Mutations in a minibinder against a Pseudoxanthomonas N-acetyltransferase

The target was a GNAT superfamily N-acetyltransferase from Pseudoxanthomas, possibly a single domain of the full protein. Its site comprised a helix, a neighbouring strand and the surrounding loops. All structures and outcomes described here were computed predictions, not laboratory measurements.

Target sequence: MNLFPALVPRGRVSPPTFPATAGYTVARVSRRDIEVLMALCDLQRDRGRSPAADDRETSAGLLELMEALFDPPLRAWAWIARDGEAAVGYAAATVGFSLLERGYYLRLESLYVDPAHHGRDVEARLLASASATAVQLGCFAVQWQQGAGLPPLQLSGASIGDGRCGMLRLSTPTAS

Starting binder sequence: MSEETRELLRFLFRVVRAIFRQEPDIEKVYVEIPDDDLKILFARNGNGVTAYFYTGDEVYVIRA

Modelled complex:
Amino acid sequence: MNLFPALVPRGRVSPPTFPATAGYTVARVSRRDIEVLMALCDLQRDRGRSPAADDRETSAGLLELMEALFDPPLRAWAWIARDGEAAVGYAAATVGFSLLERGYYLRLESLYVDPAHHGRDVEARLLASASATAVQLGCFAVQWQQGAGLPPLQLSGASIGDGRCGMLRLSTPTAS
Amino acid sequence: MSEETRELLRFLFRVVRAIFRQEPDIEKVYVEIPDDDLKILFARNGNGVTAYFYTGDEVYVIRA
Repeated sequence: MNLFPALVPRGRVSPPTFPATAGYTVARVSRRDIEVLMALCDLQRDRGRSPAADDRETSAGLLELMEALFDPPLRAWAWIARDGEAAVGYAAATVGFSLLERGYYLRLESLYVDPAHHGRDVEARLLASASATAVQLGCFAVQWQQGAGLPPLQLSGASIGDGRCGMLRLSTPTAS
Repeated sequence: MSEETRELLRFLFRVVRAIFRQEPDIEKVYVEIPDDDLKILFARNGNGVTAYFYTGDEVYVIRA
């Protein structure tokens, strides 16, 4: 007789999901979000670039973007953060394959938050949503790097904007 | 510990709490930021999160 039995795992109970009381929501982009997403990307790009580019086609690359985000096989993933109805930030990612780990990972390509909303967990919520998608895709990690012509990632309160790299390894139960 | 590192750790705790809230299937998150020599294992702990900090041969534990 075992007087101190190992705890037998019960079936997993999903905790209730509650919206954050801060008023921010993060959702994966849908086709209806494409213009908002492009505007956020433009804001991020213009912050690091001269606005004097002469002939800006607002529809440039639209078909490729919609194909990458919505037409299987998907090649890109993106999320928008909103404060109420106002879009205040986004994240974008792709999937890479690591020969060393022999597994897929989510590569975070962009994470941008309107400076007026820094310090309010928006970045953390965007990264958490990307991590959730990474699990759904069977990725072992979310990873990011700097230097490839992208602006540095801006994390609330912590300065890693000088080209830091990072990785979140995501562990799930064996049954997952 | 520097104030910059403290702020990074607070941010990482918020990220991991958000992950655990959104994804019940994730039991652990291992964070590695080589430029800061930062290696942390975050694990679910009942109502909260336990962090295991790896420094050389030692492990420090913080519950939050």

The 64-residue binder laid its first helix against the target's helix and paired its first strand with the target's strand. Each candidate was made from the running best, initially this design, and compared with it. All mutations were in the binder.

The first candidate had arginine in place of Ile19, a helix residue resting on the target's Ala128 and Ser131. Its affinity was estimated to be far lower than that of the starting design. The binder could not be placed reliably, but a long, charged side chain probably fitted poorly where the two helices met closely.

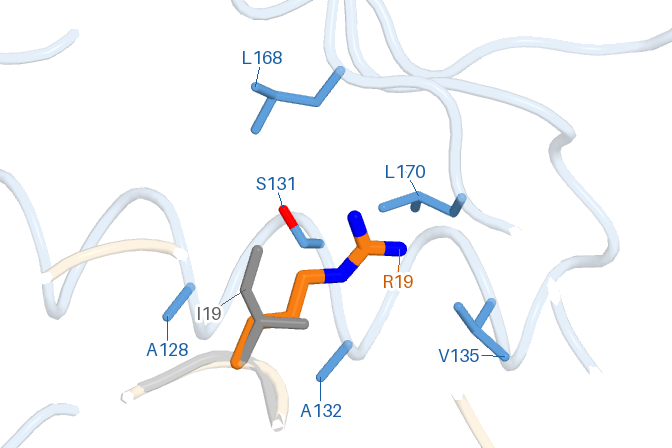
Arginine (orange) in place of Ile19 (gray), with target residues in blue, including Ala128 and Ser131. Dashes in these pictures mark polar contacts in a single prediction; only those that persist from model to model count as bonds in the text.

Asparagine was tried in place of Ile26, a loop residue touching the target's Val135. Introducing it lowered the predicted affinity. The resulting pose was uncertain, although a polar amide would plausibly be a poor partner for valine.

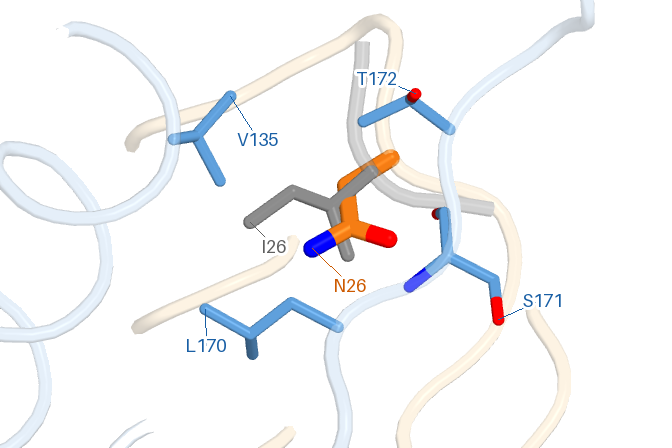
Asparagine in place of Ile26, with target Val135 and Leu170.

The next candidate combined valine in place of Tyr30 with alanine in place of Glu32. The original strand residues formed backbone hydrogen bonds with the target's Arg169 and Met167, respectively, and the tyrosine also lay against that arginine. With both mutations, the binder was predicted to bind less tightly. No dependable pose emerged. Backbone bonds do not require particular side chains, so lost side-chain packing may have contributed, but neither mutation was tested alone.

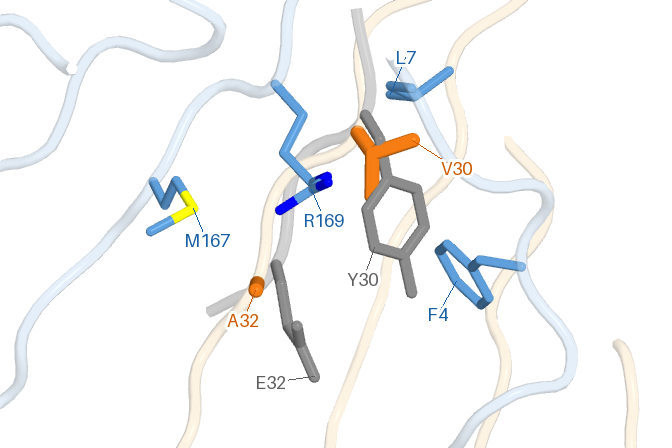
Valine and alanine in place of Tyr30 and Glu32, with target Met167 and Arg169.

Alanine was put in place of Asp35, a loop residue lying against the target's Arg164. Under this mutation, the computed affinity moved upward, and the candidate became the running best. Ala35 only grazed that arginine, but the binder shifted so that its Glu4 formed a salt bridge to it and its Ile33 and Asp36 packed against it. The gain probably came from this rearrangement.

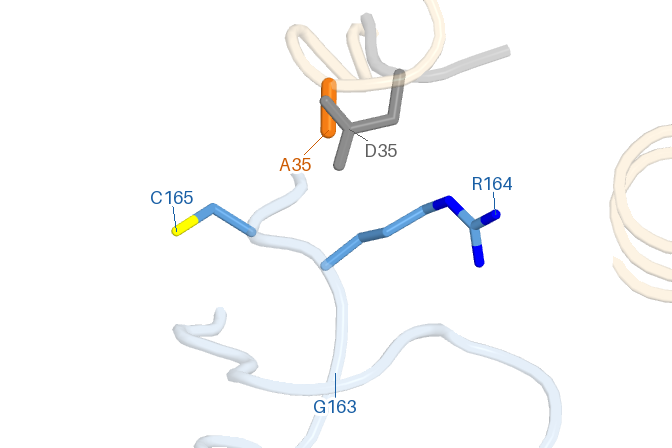
Alanine in place of Asp35, with target Gly163, Arg164 and Cys165.

Another candidate had glutamate in place of Arg14, a helix residue salt-bridged to the target's Asp121. Its affinity was estimated to be lower than that of the running best. Glu14 remained beside the aspartate, probably turning attraction into repulsion, and in the shifted pose the binder's Gln22 lost its hydrogen bond to the target's Ser129.

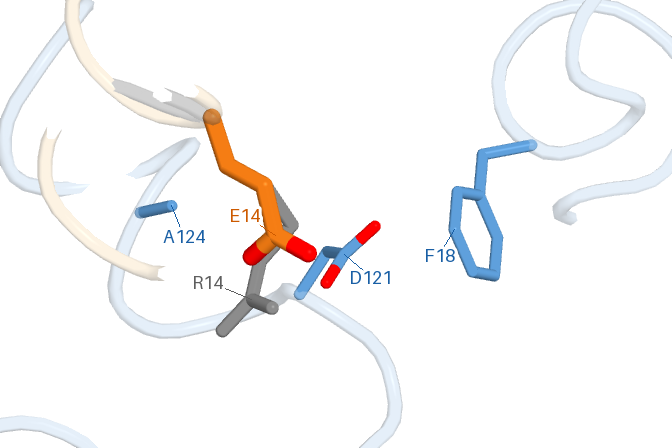
Glutamate in place of Arg14, with target Phe18, Asp121 and Ala124.

Serine in place of Phe11 was paired with histidine in place of Lys28. From the helix, Phe11 contacted the target's Glu123, Ala124 and Leu127, while Lys28 in the strand bonded to the backbone of the target's Ser171. Introducing the pair sharply lowered the predicted affinity and left the pose unresolved. Removal of a large nonpolar ring was the likelier cause, though it was not isolated.

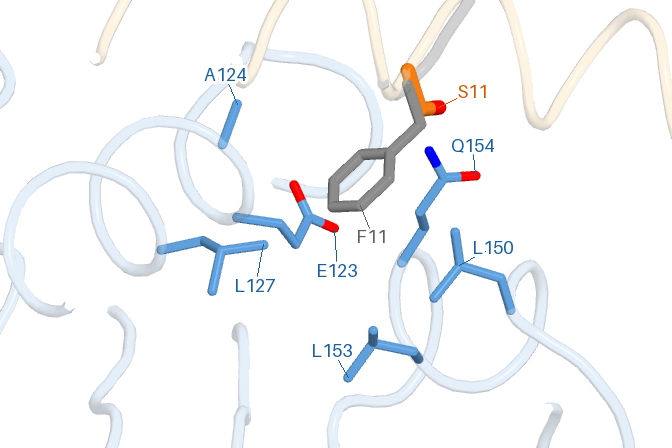
Serine in place of Phe11, with target Glu123, Ala124 and Leu127.

Glutamine was then put in place of Val15, a helix residue touching the target's Ala124 and Leu127, together with serine in place of the backbone-bonded Lys28. With these mutations, the binder was expected to bind far less tightly. Its position could not be established. Burying a polar amide between the helices may have been costly, but a contribution from the serine could not be excluded.

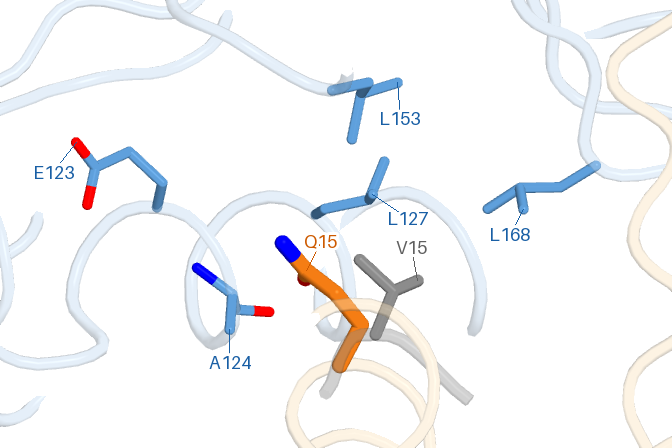
Glutamine in place of Val15, with target Ala124 and Leu127.

Arginine was tried in place of Asp25, a loop residue that only brushed the target's Ser171, Thr172 and Pro173. The modelled affinity moved sharply upward, and the mutation was carried forward. Arg25 also reached the target's Val135 and Gln136, but all its contacts stayed marginal. As the pose shifted, the binder's Leu8 met the target's Ile160, and its Ile33 left the target's Arg164. These contacts did not explain so large a gain.

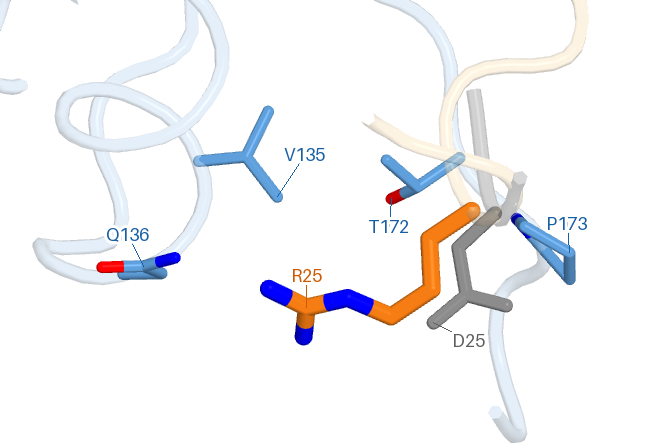
Arginine in place of Asp25, with target Val135, Gln136, Thr172 and Pro173.

The next candidate had leucine in place of both Ala18 and Ile26. In the helix, Ala18 scarcely reached the target's Ala124 and Ala128, while Ile26 lay on the target's Val135 and Leu170. Its affinity was estimated to be higher than that of the running best, which it replaced. Leu18 packed against both alanines and the target's Arg125, and Leu26 added the target's Ser171 to the existing contacts. Fuller nonpolar packing at either position could have accounted for the gain.

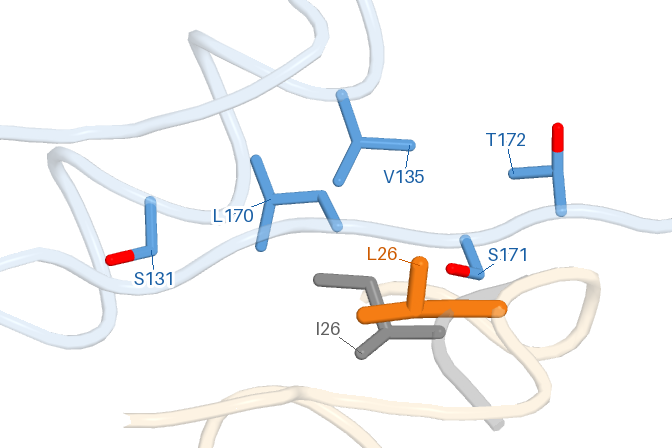
Leucine in place of Ile26, with target Val135, Leu170 and Ser171.

Leucine was put in place of Ile33, a strand residue in faint contact with the target's Cys165 and Gly166. Introducing it kept the predicted affinity about the same, and it was not retained. Leu33 reached the target's Trp144, but that contact apparently brought little net benefit from this position.

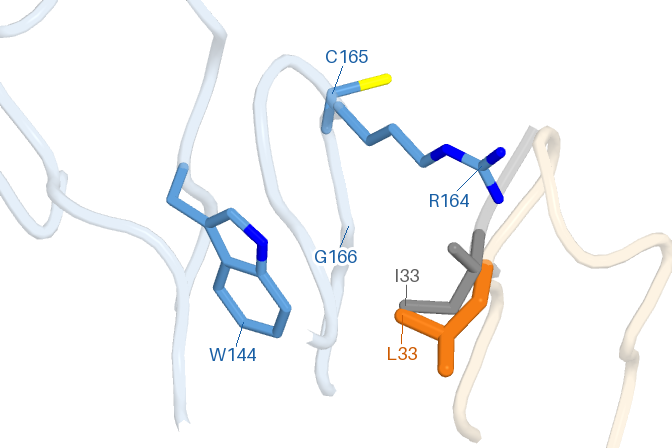
Leucine in place of Ile33, with target Trp144, Cys165 and Gly166.

Two helix mutations followed, phenylalanine in place of Leu12 and glutamate in place of Gln22. Leu12 had no consistent contact, and Gln22 rested on the target's Ala132. With the pair, the binder was predicted to bind more tightly, and both were kept. Phe12 packed against the target's Trp144 and Leu168, whereas Glu22 hardly touched the alanine. The ring plausibly filled a hydrophobic space that leucine had not, although the two effects were not separated.

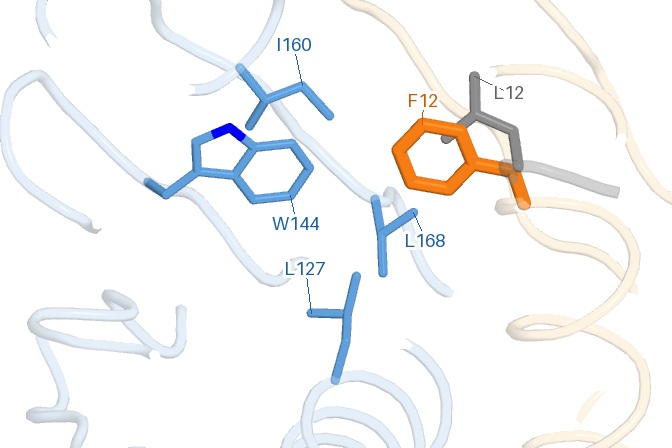
Phenylalanine in place of Leu12, with target Trp144 and Leu168.

Near the start of the helix, arginine in place of Glu4 was combined with tyrosine in place of Glu7. Both glutamates touched the target's Ser156, and Glu4 also hydrogen-bonded to the target's Ser159. Under these mutations, the computed affinity hardly moved, and the running best stood. Tyr7 lay against the target's Pro152, which Arg4 only grazed, so the ring may have offset the lost contacts.

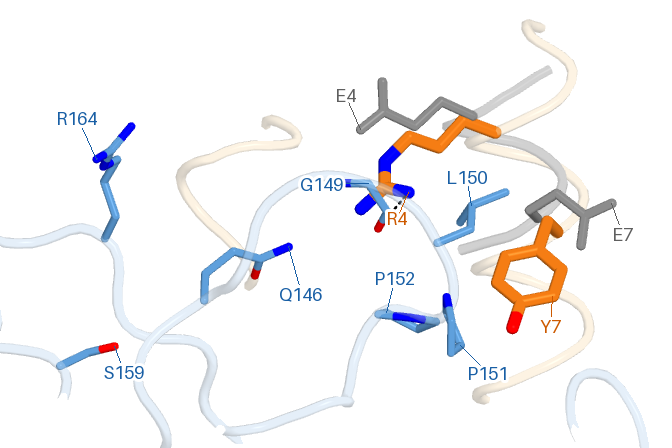
Arginine and tyrosine in place of Glu4 and Glu7, with target Pro152 and Ser159.

A candidate with glutamine in place of Arg63 altered a residue of the fourth strand that lay against the target's similarly charged Arg12. Its affinity was estimated to be close to that of the running best, and it was set aside. Gln63 formed a backbone hydrogen bond with that target arginine. Any repulsion had probably been mild, perhaps screened by solvent.

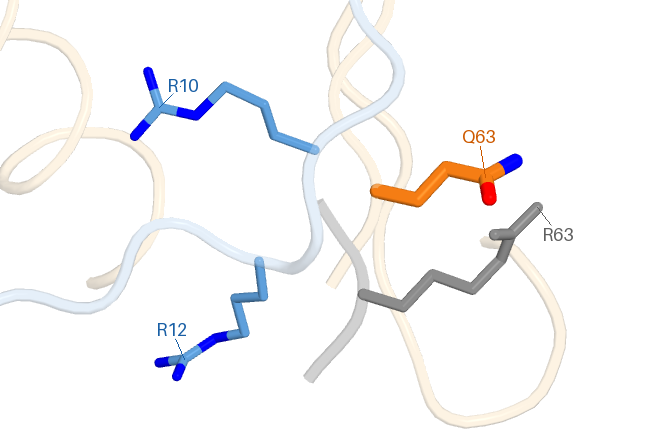
Glutamine in place of Arg63, with target Arg10 and Arg12.

Histidine in place of Arg10 was tested with leucine in place of Phe11. The binder's Arg10 lay on the target's Phe18, and its Phe11 on the target's Glu123, Ala124, Leu127 and Pro152. Introducing both lowered the predicted affinity. His10 touched the target's Pro16 instead, and Leu11 contacted the target's Ala124 and Leu155. Like the serine result, this suggested a preference for a large ring at position 11, though each candidate carried a second mutation.

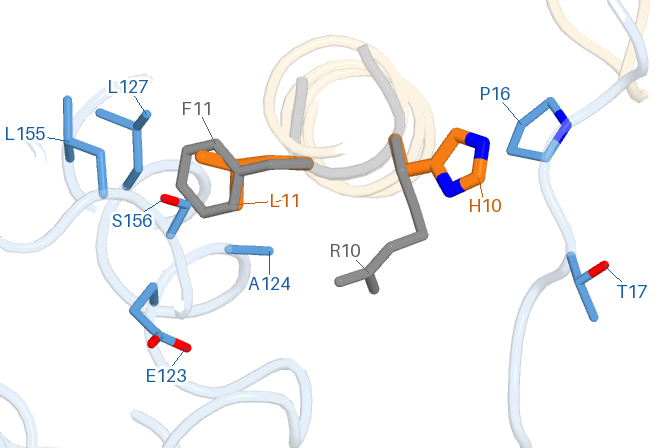
Histidine and leucine in place of Arg10 and Phe11, with target Pro16, Ala124 and Leu155.

Tyrosine was put in place of Glu4, the partner of the target's Ser156 and Ser159. With this mutation, the binder was expected to bind about as tightly, and glutamate was retained. Tyr4 kept the contact with the first serine but lost the hydrogen bond to the second, suggesting that this bond was dispensable.

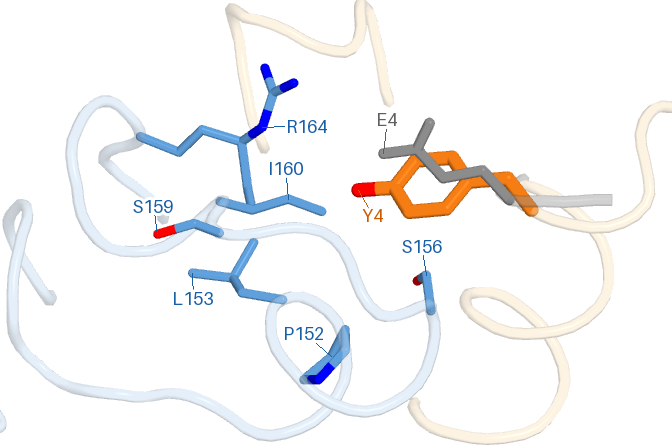
Tyrosine in place of Glu4, with target Ser156 and Ser159.

Glutamate was tried in place of Lys28, which paired with the target's Ser171. Under this charge reversal, the modelled affinity stayed essentially level, and the running best was unchanged. Glu28 made the same backbone hydrogen bond, so the side chain seemed to matter little. This pointed, without proof, to the binder's Phe11 and Val15 as the sensitive residues in the earlier pairs involving Lys28.

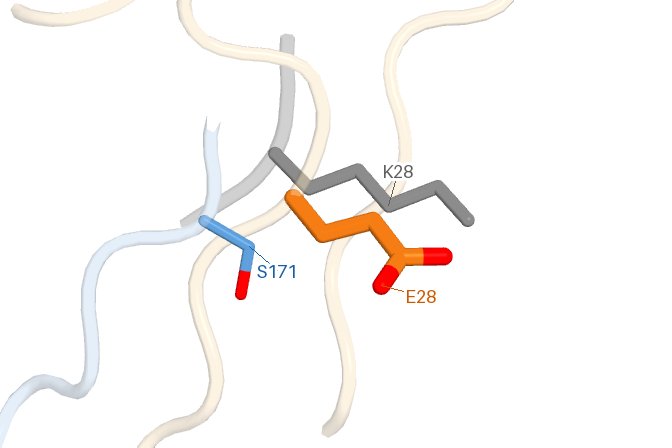
Glutamate in place of Lys28, with target Ser171.

Another candidate had aspartate in place of Glu23 and glutamine in place of Glu58. From its loop, Glu23 touched the target's Ala132 and Val135 and hydrogen-bonded to the target's Gln136, while Glu58 in the fourth strand had no stable partner. Its affinity was estimated to be lower than that of the running best. Asp23 only brushed the valine, and Gln58 the target's Arg10. Aspartate preserved the charge but probably lacked the reach, though its effect was not isolated.

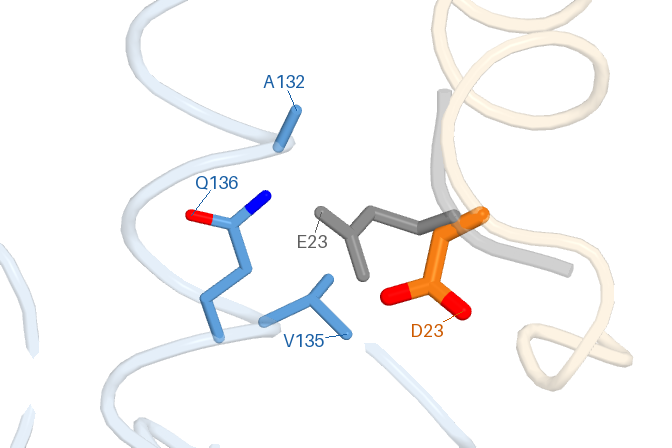
Aspartate in place of Glu23, with target Ala132, Val135 and Gln136.

Arginine in place of Phe12 was combined with glutamate in place of Tyr60. Phe12 sat against the target's Trp144 and Leu168, and Tyr60 in the fourth strand skimmed the target's Ala6 and Leu7. Introducing the pair greatly lowered the predicted affinity. The new arginine made little contact with the ring's former partners, while Glu60 formed a salt bridge with the target's Arg10. Placing a charge in the hydrophobic patch probably outweighed that bridge, although neither mutation was examined alone.

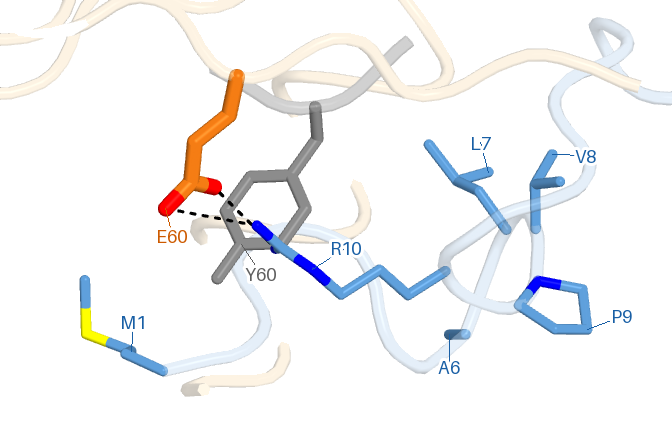
Glutamate in place of Tyr60, with target Ala6, Leu7 and Arg10.

The best design overall carried six mutations, giving it Phe12, Leu18, Glu22, Arg25, Leu26 and Ala35. Its interface was modelled with confidence, and its predicted affinity was far above that of the starting design.

Final binder sequence: MSEETRELLRFFFRVVRLIFREEPRLEKVYVEIPADDLKILFARNGNGVTAYFYTGDEVYVIRA

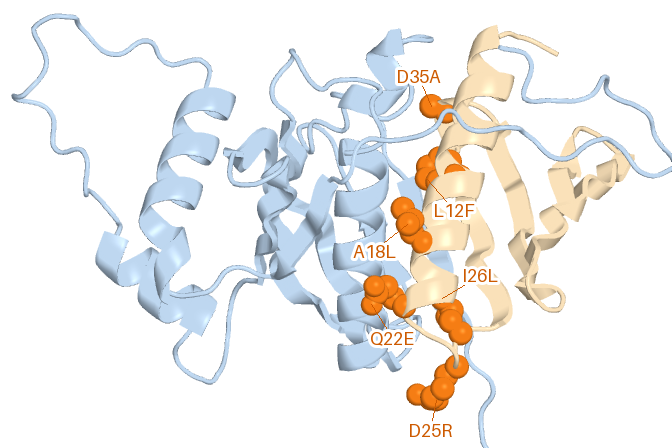
The final complex, with the target pale blue, the binder pale orange and the side chains that differ from the start as orange spheres.

Overall, the predictions favored a nonpolar face on the binder's helix, with aromatic rings at positions 11 and 12 and aliphatic side chains at 15, 18 and 19, continued by loop position 26. Several of these preferences rested on paired mutations. Beside this face, binder residues 27 to 32 paired with the target's strand, where position 28 tolerated either charge and Tyr30 and Glu32 were better kept than replaced together. At the rim, the predictions favored arginine at 14 opposite the target's Asp121, glutamate at 23 long enough to reach the target's Gln136, and arginine at 25 and alanine at 35 over aspartate. Binder positions 4, 7, 33 and 63 tolerated the mutations tried. The predictions argued against polar or charged residues in the nonpolar face, smaller side chains in place of its rings, and a negative charge facing the target's Asp121.